User: How does a small helical protein hold on to a surface where greasy side chains lie among acidic and basic ones? The target is AFR556Wp from Eremothecium, or possibly one domain of it, and the binder has 88 residues.

Target sequence: MLRNCLSRGVFVRRFGTPAPKVYQLEEIRRLVRQPAADKVLVDVREPAELRECKLPNAINLPLKTYPAALSLSEEEFKKVFGIDKPSPEKELIFFCQAGVRAEAAQDLANSYGYEKTAVWPGSMKEWLAHGGGENV

Starting binder: QSREERERQLREFRPLFRRHVRYFIADAAEPDADLPEAFREAERAINAHERELDREFERRLAAGSGKTPAEIAFEIAAEFARRVIRRQ

This is the structural model for those sequences.
Amino acid sequence: MLRNCLSRGVFVRRFGTPAPKVYQLEEIRRLVRQPAADKVLVDVREPAELRECKLPNAINLPLKTYPAALSLSEEEFKKVFGIDKPSPEKELIFFCQAGVRAEAAQDLANSYGYEKTAVWPGSMKEWLAHGGGENV
Amino acid sequence: QSREERERQLREFRPLFRRHVRYFIADAAEPDADLPEAFREAERAINAHERELDREFERRLAAGSGKTPAEIAFEIAAEFARRVIRRQ
Repeated sequence: MLRNCLSRGVFVRRFGTPAPKVYQLEEIRRLVRQPAADKVLVDVREPAELRECKLPNAINLPLKTYPAALSLSEEEFKKVFGIDKPSPEKELIFFCQAGVRAEAAQDLANSYGYEKTAVWPGSMKEWLAHGGGENV
Repeated sequence: QSREERERQLREFRPLFRRHVRYFIADAAEPDADLPEAFREAERAINAHERELDREFERRLAAGSGKTPAEIAFEIAAEFARRVIRRQ
């Protein structure tokens, strides 16, 4: 695989490194309508951003406020967020407003032992442009 | 702490750091900002300070805080981005 990441030169590492998994809008729509037990949608926007629009069934782990959220113990996580900490066996699918924060959140999750991670780069901007706009 | 291990850790740090700086630049940008140009400017600033940034990463990693390399990269990126944005 010829990877555009090679433009940096420092990490021409091995082409065998798996490409990050990416979700498209239609896959996100299906997950919103039919939640899967093995997948978790993770909104990494700050709480104020969710007041206007949010996805149902997504958990909110605000990247700026809680960058180390997934390093918390299960007990601490439950206390802070009011929900159970996601199992490392589940796939975490990160999104934000426009996709950039989701990539950073994925990097942090990987460092805390979450190997099943993906991003939805279109994020809420794409959602609102193609579906959520019907409700505004 | 062999030279090979240090080089491996830096190879992991640098792309993560650059990605996190990009996040902070985009987060702080005005709605009409030229993000591609802002990202290029940030890359130039990173390149100009690369040794300093590498040493800061190594120092924090050696401090034994329990933080992961990615978490350290995120923190350094936040501090660095504030300096870059303020100079704008």

Model: It has to cover nonpolar patches without stranding charges away from water or a partner. All structures and outcomes here are computed, not measured.

User: The starting design is the current lead. Binder D27, in helix 1, forms a salt bridge with target K64. Is D27Q predicted to be better, worse or a tie?

Model: Far worse, with no reliable placement on the target. Glutamine can hydrogen bond but has no charge, so losing the attraction to K64 is the likely cause.

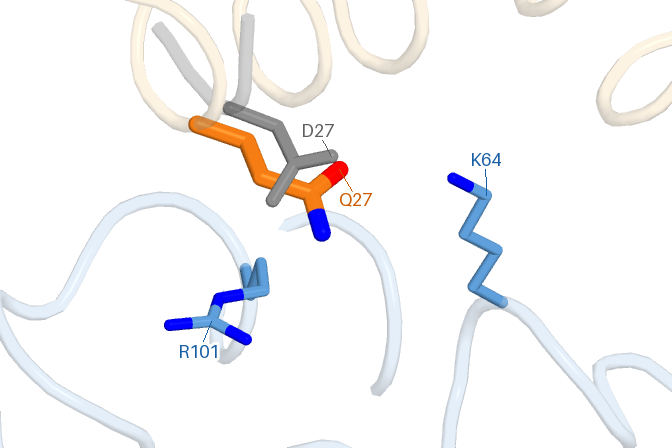
Binder D27Q near target K64 and R101, with the old side chain gray, the new one orange and target residues blue. Dashes in these pictures mark polar contacts in a single prediction; only those that persist from model to model count as bonds in the text.

User: Binder R11 has no lasting target contact, while A70, in helix 3, rests against target L108. Would you expect R11I/A70L to help?

Model: No, it should hinder engagement severely, and the model finds no convincing complex. Leucine may overfill the space at position 70, though R11I could contribute.

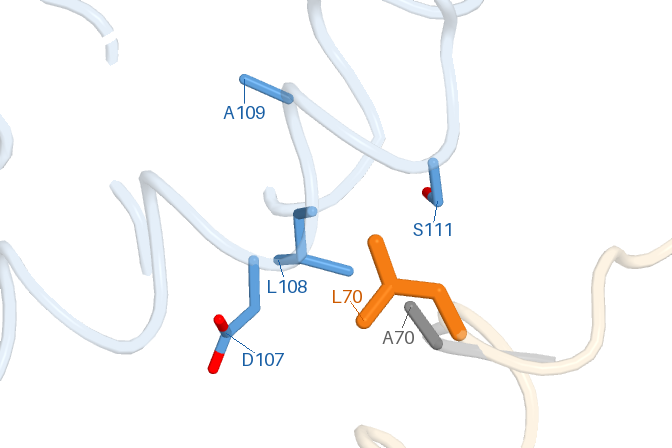
Binder A70L with target D107, L108, A109 and S111.

User: Binder Y23, in helix 1, lies against target L63 and R101. Does R11Y/Y23F impair predicted binding?

Model: Yes, it is impaired. The binder moves, F23 touches target L63, K64 and R101, and Y11 finds no steady partner. These contacts don't explain the decline.

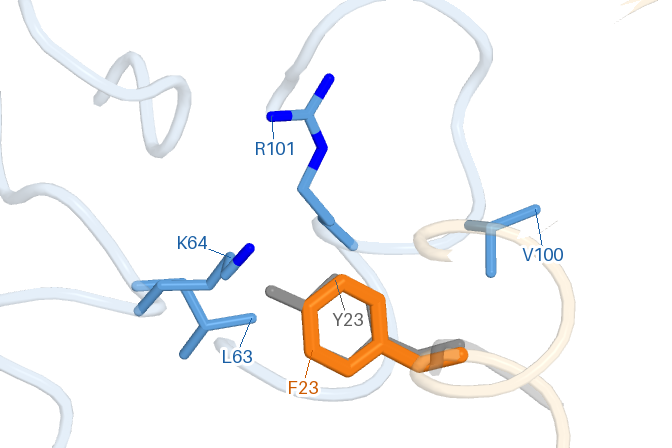
Binder Y23F with target L63, K64, V100 and R101.

User: Binder T68, in the loop before helix 3, hydrogen bonds to target S111 and touches both S111 and Y112. Does T68I improve modelled binding?

Model: No, it is much worse, leaving the binder's position uncertain. Isoleucine keeps threonine's branching but lacks its hydroxyl, suggesting that this spot suits a small polar side chain.

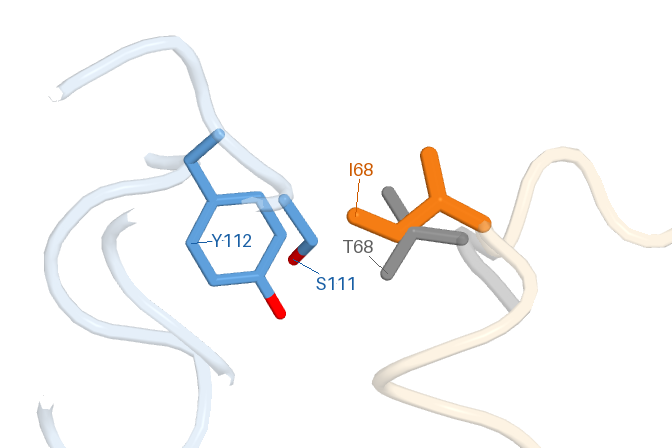
Binder T68I beside target S111 and Y112.

User: In binder helix 1, L16 touches target D107, while R19 pairs with D107 and brushes E103. Binder F74, in helix 3, covers target L63, P67 and L108. If L16I/R19N/F74V were made, would predicted binding suffer?

Model: Yes, badly, and no dependable arrangement emerges. Asparagine cannot form the salt bridge and valine offers much less nonpolar surface, but this round cannot apportion the blame.

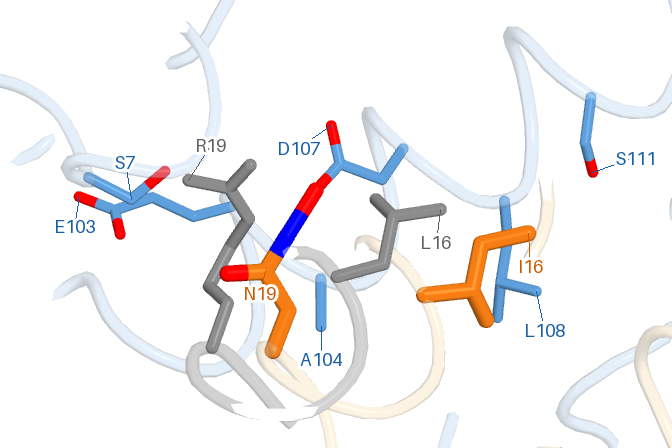
Binder R19N and L16I with target E103, A104, D107 and L108.

User: Binder E71, in helix 3, hydrogen bonds to target Y112, near T68's bond to S111. What consequence is predicted for T68S/E71Q?

Model: Binding becomes far weaker, and the modelled complex is unreliable. Both replacements can still hydrogen bond, so polarity alone seems insufficient. Threonine's methyl may help seat the loop, but neither substitution is isolated.

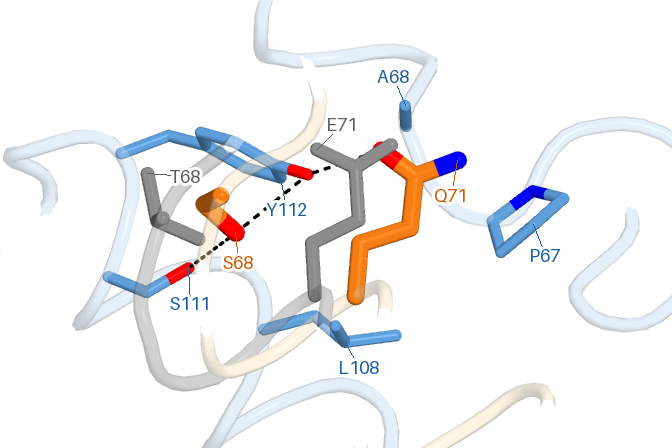
Binder T68S and E71Q with target L108, S111 and Y112.

User: Binder P15 and R18, in helix 1, have no consistent target contacts. How does P15V/R18Q rank: better, worse or tied?

Model: Worse, by prediction. The binder repositions, with V15 grazing target V12 and T17, and Q18 grazing V12. Replacing proline might alter the helix's shape, but these faint contacts offer no clear explanation.

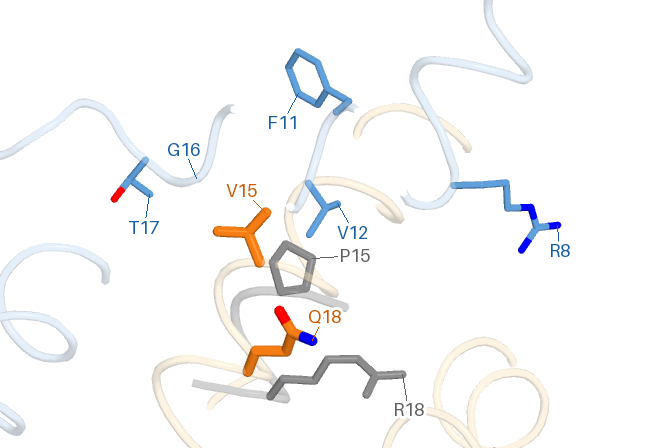
Binder P15V and R18Q near target V12 and T17.

User: Binder R19 pairs with target D107, while R18 and helix 2's R55 have no steady partners. Would you expect R18K/R19H/R55A to help?

Model: No, engagement should be much poorer, with no trustworthy docking. Histidine is shorter than arginine and mostly neutral, so I suspect the lost salt bridge, although the other substitutions may matter.

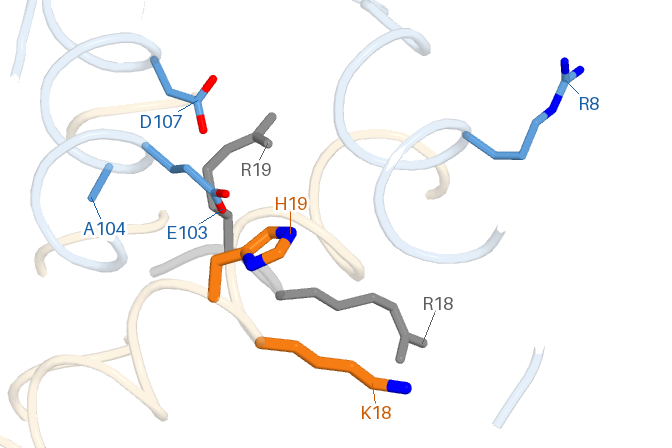
Binder R19H and R18K with target E103, A104 and D107.

User: Binder Y23 touches target L63 and R101, while Q9 in helix 1 and R40 in helix 2 make no regular contact. Does Q9E/Y23A/R40A impair modelled binding?

Model: No, it improves it, and all three carry into the current lead. A23 touches only target R101, and E9 and A40 remain unengaged. Binder A26 now meets target V100, and D27 gains a salt bridge with target R101, despite approaching the similarly charged E49. Removing the ring plausibly lets helix 1 settle closer, though the other substitutions also make the binder more negative and may share the credit.

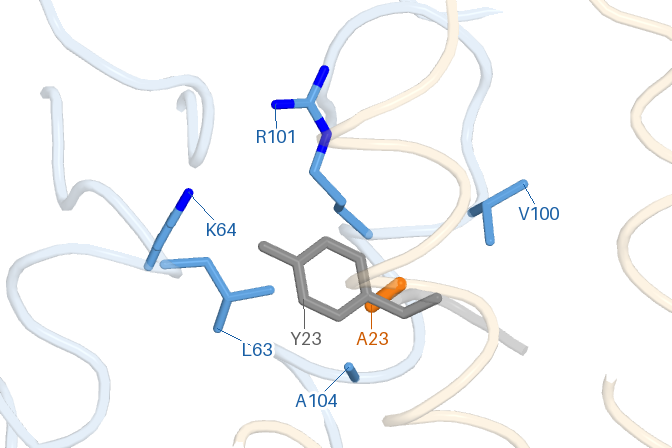
Binder Y23A with target L63, K64, V100, R101 and A104.

User: Binder L16 and R19 engage target D107, and E71 bonds to target Y112. Does L16K/R19M/E71A raise predicted binding?

Model: No, it falls sharply. K16 takes up a salt bridge with target D107, M19 touches E103 and D107, and A71 only skims L108 and Y112. Target V100 gains contact with binder A23 but loses binder F39. Apparently the relocated charge cannot offset the combined losses, including the bond to Y112.

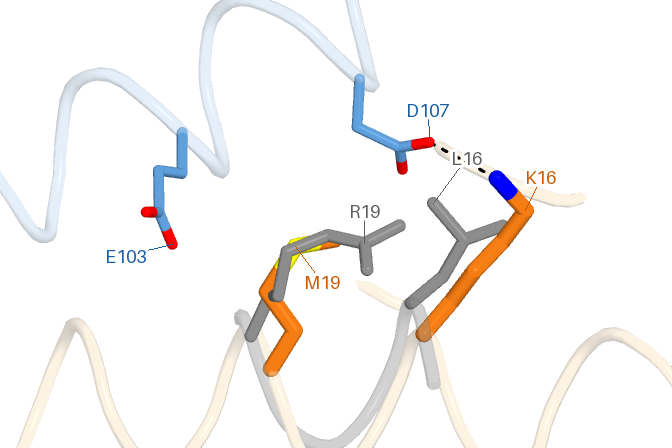
Binder R19M and L16K near target E103 and D107.

User: Binder A70 starts out against target L108, with E71 bonded to target Y112. If A70F/E71D were made, would modelled binding suffer?

Model: Yes, heavily, and the binder has no well-defined placement. Phenylalanine may crowd the site, as suspected for leucine, while aspartate may fall short of Y112.

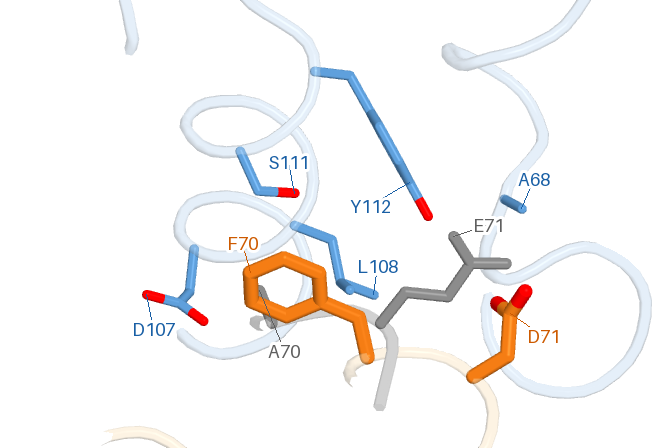
Binder A70F and E71D with target L108, S111 and Y112.

User: Binder L16 touches target D107, E71 bonds to Y112, and F74 covers L63, P67 and L108. What does L16N/E71R/F74Y do to predicted binding?

Model: It becomes far weaker, without a credible complex. Arginine replaces a hydrogen bond acceptor with a long cation, while asparagine and tyrosine add polarity where hydrocarbon sat. Any of these could be responsible.

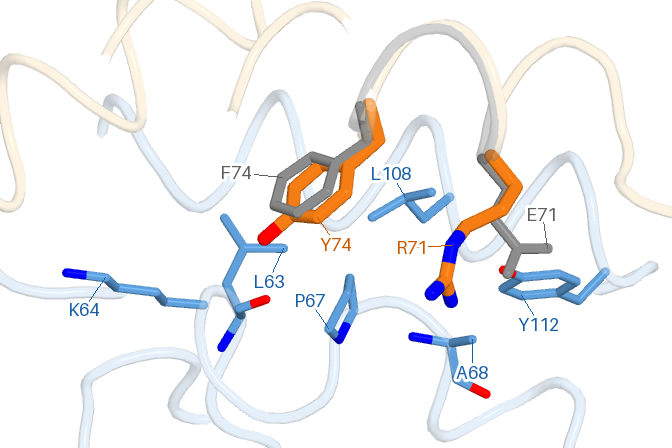
Binder F74Y and E71R with target L63, P67, L108 and Y112.

User: Take binder E71 alone, with its bond to target Y112. Is the prediction for E71D better, worse or a tie?

Model: Far worse, and the docking is again uncertain. The charge is unchanged and only one methylene is missing, so reach probably matters. This also means A70F need not have caused the earlier drop.

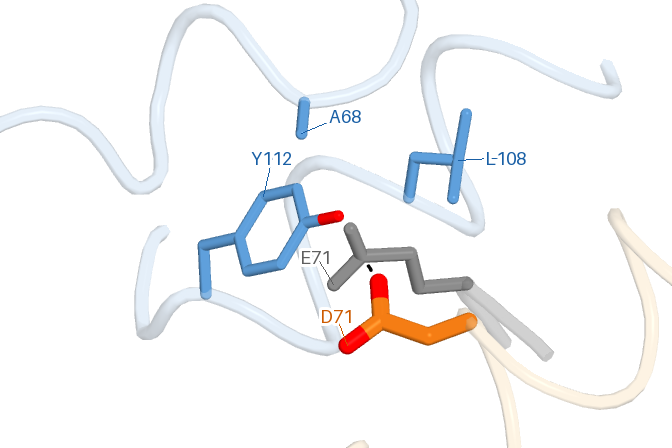
Binder E71D with target A68, L108 and Y112.

User: Binder H20, in helix 1, touches target A104 and hydrogen bonds to D107. Binder F74 covers target L63, P67 and L108. Would you expect H20F/F74W to help?

Model: Yes, it should help, and both join the current lead. F20 gives up the hydrogen bond but spreads across target A104, D107 and L108, while W74 keeps the same partners. The larger rings probably bury more of this nonpolar patch, though their separate contributions are unresolved here.

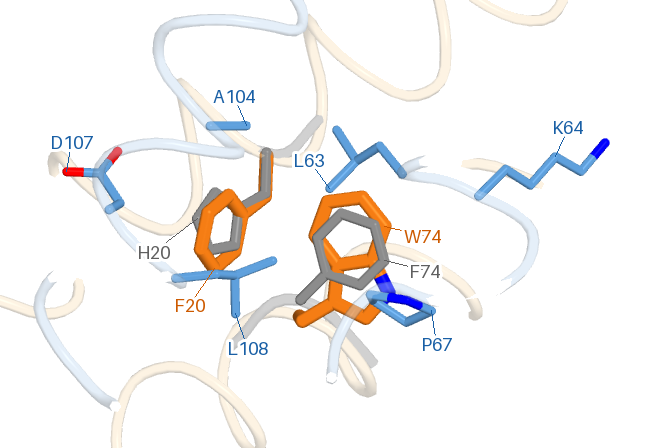
Binder F74W and H20F with target L63, P67, A104, D107 and L108.

User: Binder P15 has no steady partner, and E71 both touches and bonds to target Y112. Does P15R/E71Q impair predicted binding?

Model: No, it stays about level, so the current lead stands. Q71 keeps the hydrogen bond and R15 pairs with target D107. Binder R19 adds a salt bridge to target E103 and contact with A104, yet there is no net gain. Length and hydrogen bonding may matter more than charge at 71, casting suspicion on T68S in the earlier pair, although R15 could be masking a cost.

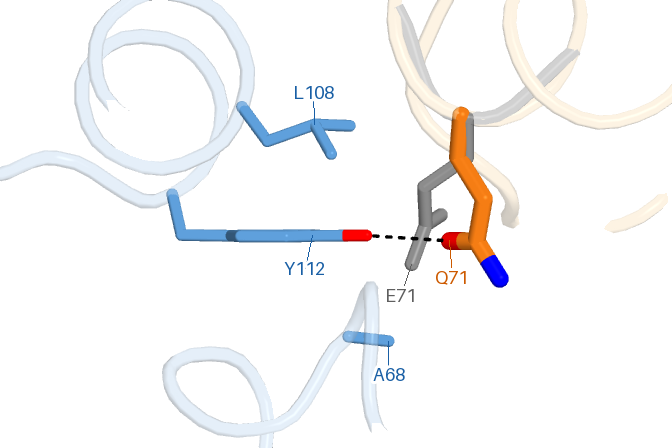
Binder E71Q with target A68, L108 and Y112.

User: Binder W74 sits on target L63, P67 and L108, and P15 is unengaged. Does P15R/W74V improve modelled binding?

Model: No, it is much worse, with no secure placement. P15R was tolerated alongside E71Q, so valine is the likelier culprit, presumably too small to span the patch.

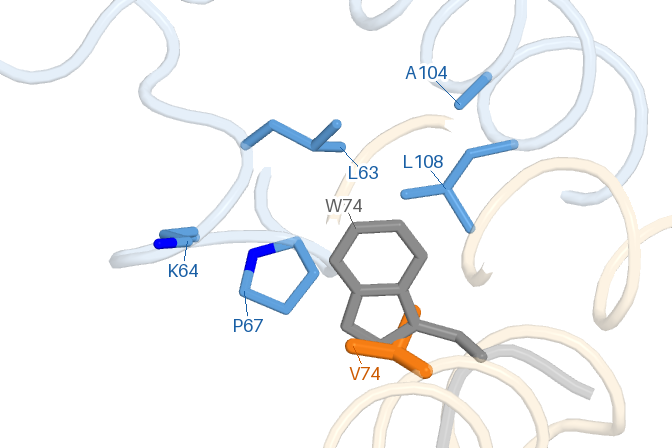
Binder W74V with target L63, P67, A104 and L108.

User: Binder L16 lies against target D107. If L16I were made alone, would predicted binding suffer?

Model: No, it would improve, and I16 enters the current lead. The binder adjusts its position, and isoleucine touches target F15 as well as D107. Its branched shape may suit that additional nonpolar contact. The earlier L16I/R19N/F74V result therefore more likely reflects the other substitutions, though the surrounding design differed.

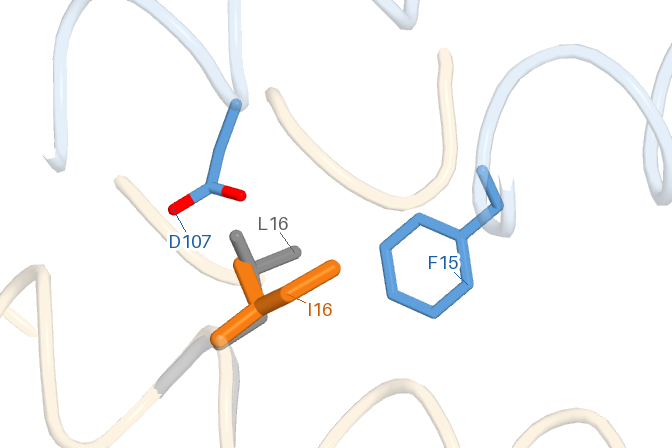
Binder L16I with target F15 and D107.

User: Binder W74 covers target L63, P67 and L108. What consequence is predicted for W74F?

Model: Binding becomes weaker, so tryptophan stays. Phenylalanine reaches the same residues, probably covering them less fully. This supports a contribution from tryptophan itself, while H20F remains untested alone.

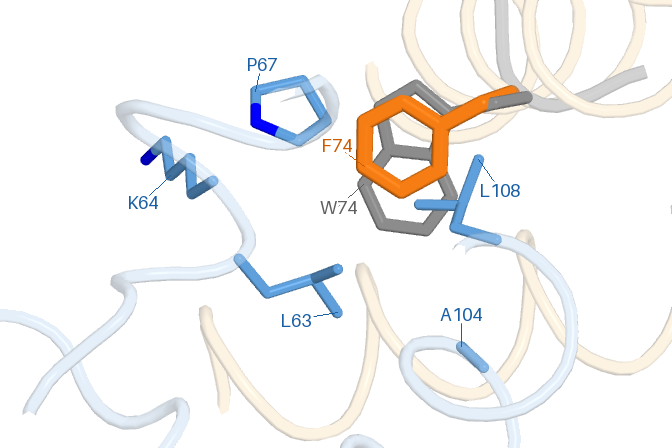
Binder W74F with target L63, P67, A104 and L108.

User: Which design comes out best overall?

Model: The one carrying Q9E/L16I/H20F/Y23A/R40A/F74W. It is predicted to be far better than the start, with a confidently modelled interface.

Final binder: QSREERERELREFRPIFRRFVRAFIADAAEPDADLPEAFAEAERAINAHERELDREFERRLAAGSGKTPAEIAWEIAAEFARRVIRRQ

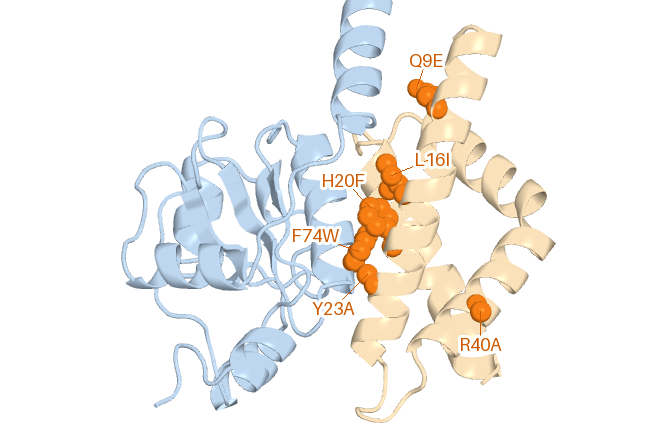
The whole final complex, with the target pale blue, the binder pale orange and side chains that differ from the start as orange spheres.

User: What does this target want from a binder?

Model: The predictions favor a large aromatic at binder position 74, with tryptophan the best tried, over target L63, P67 and L108. Binder F20 adjoins it on target A104 and L108. Isoleucine is preferred at 16, joining binder E12, F13, P69 and A70 around target F15. Alanine at 23 and 70 appears suitable, though neither position was varied alone.

Around these, the predictions favor an acid at binder 27 for target K64 and R101, even with target E46 and E49 nearby, and arginine at 19 for target D107. Binder 68 is best left as threonine against target S111 and Y112, and 71 needs glutamate, or possibly glutamine, to reach Y112.

They disfavor neutralizing binder 27, shortening 71, putting isoleucine at 68 and shrinking 74. Bulk at 70 is suspect, and extra salt bridges alone do not guarantee a predicted gain.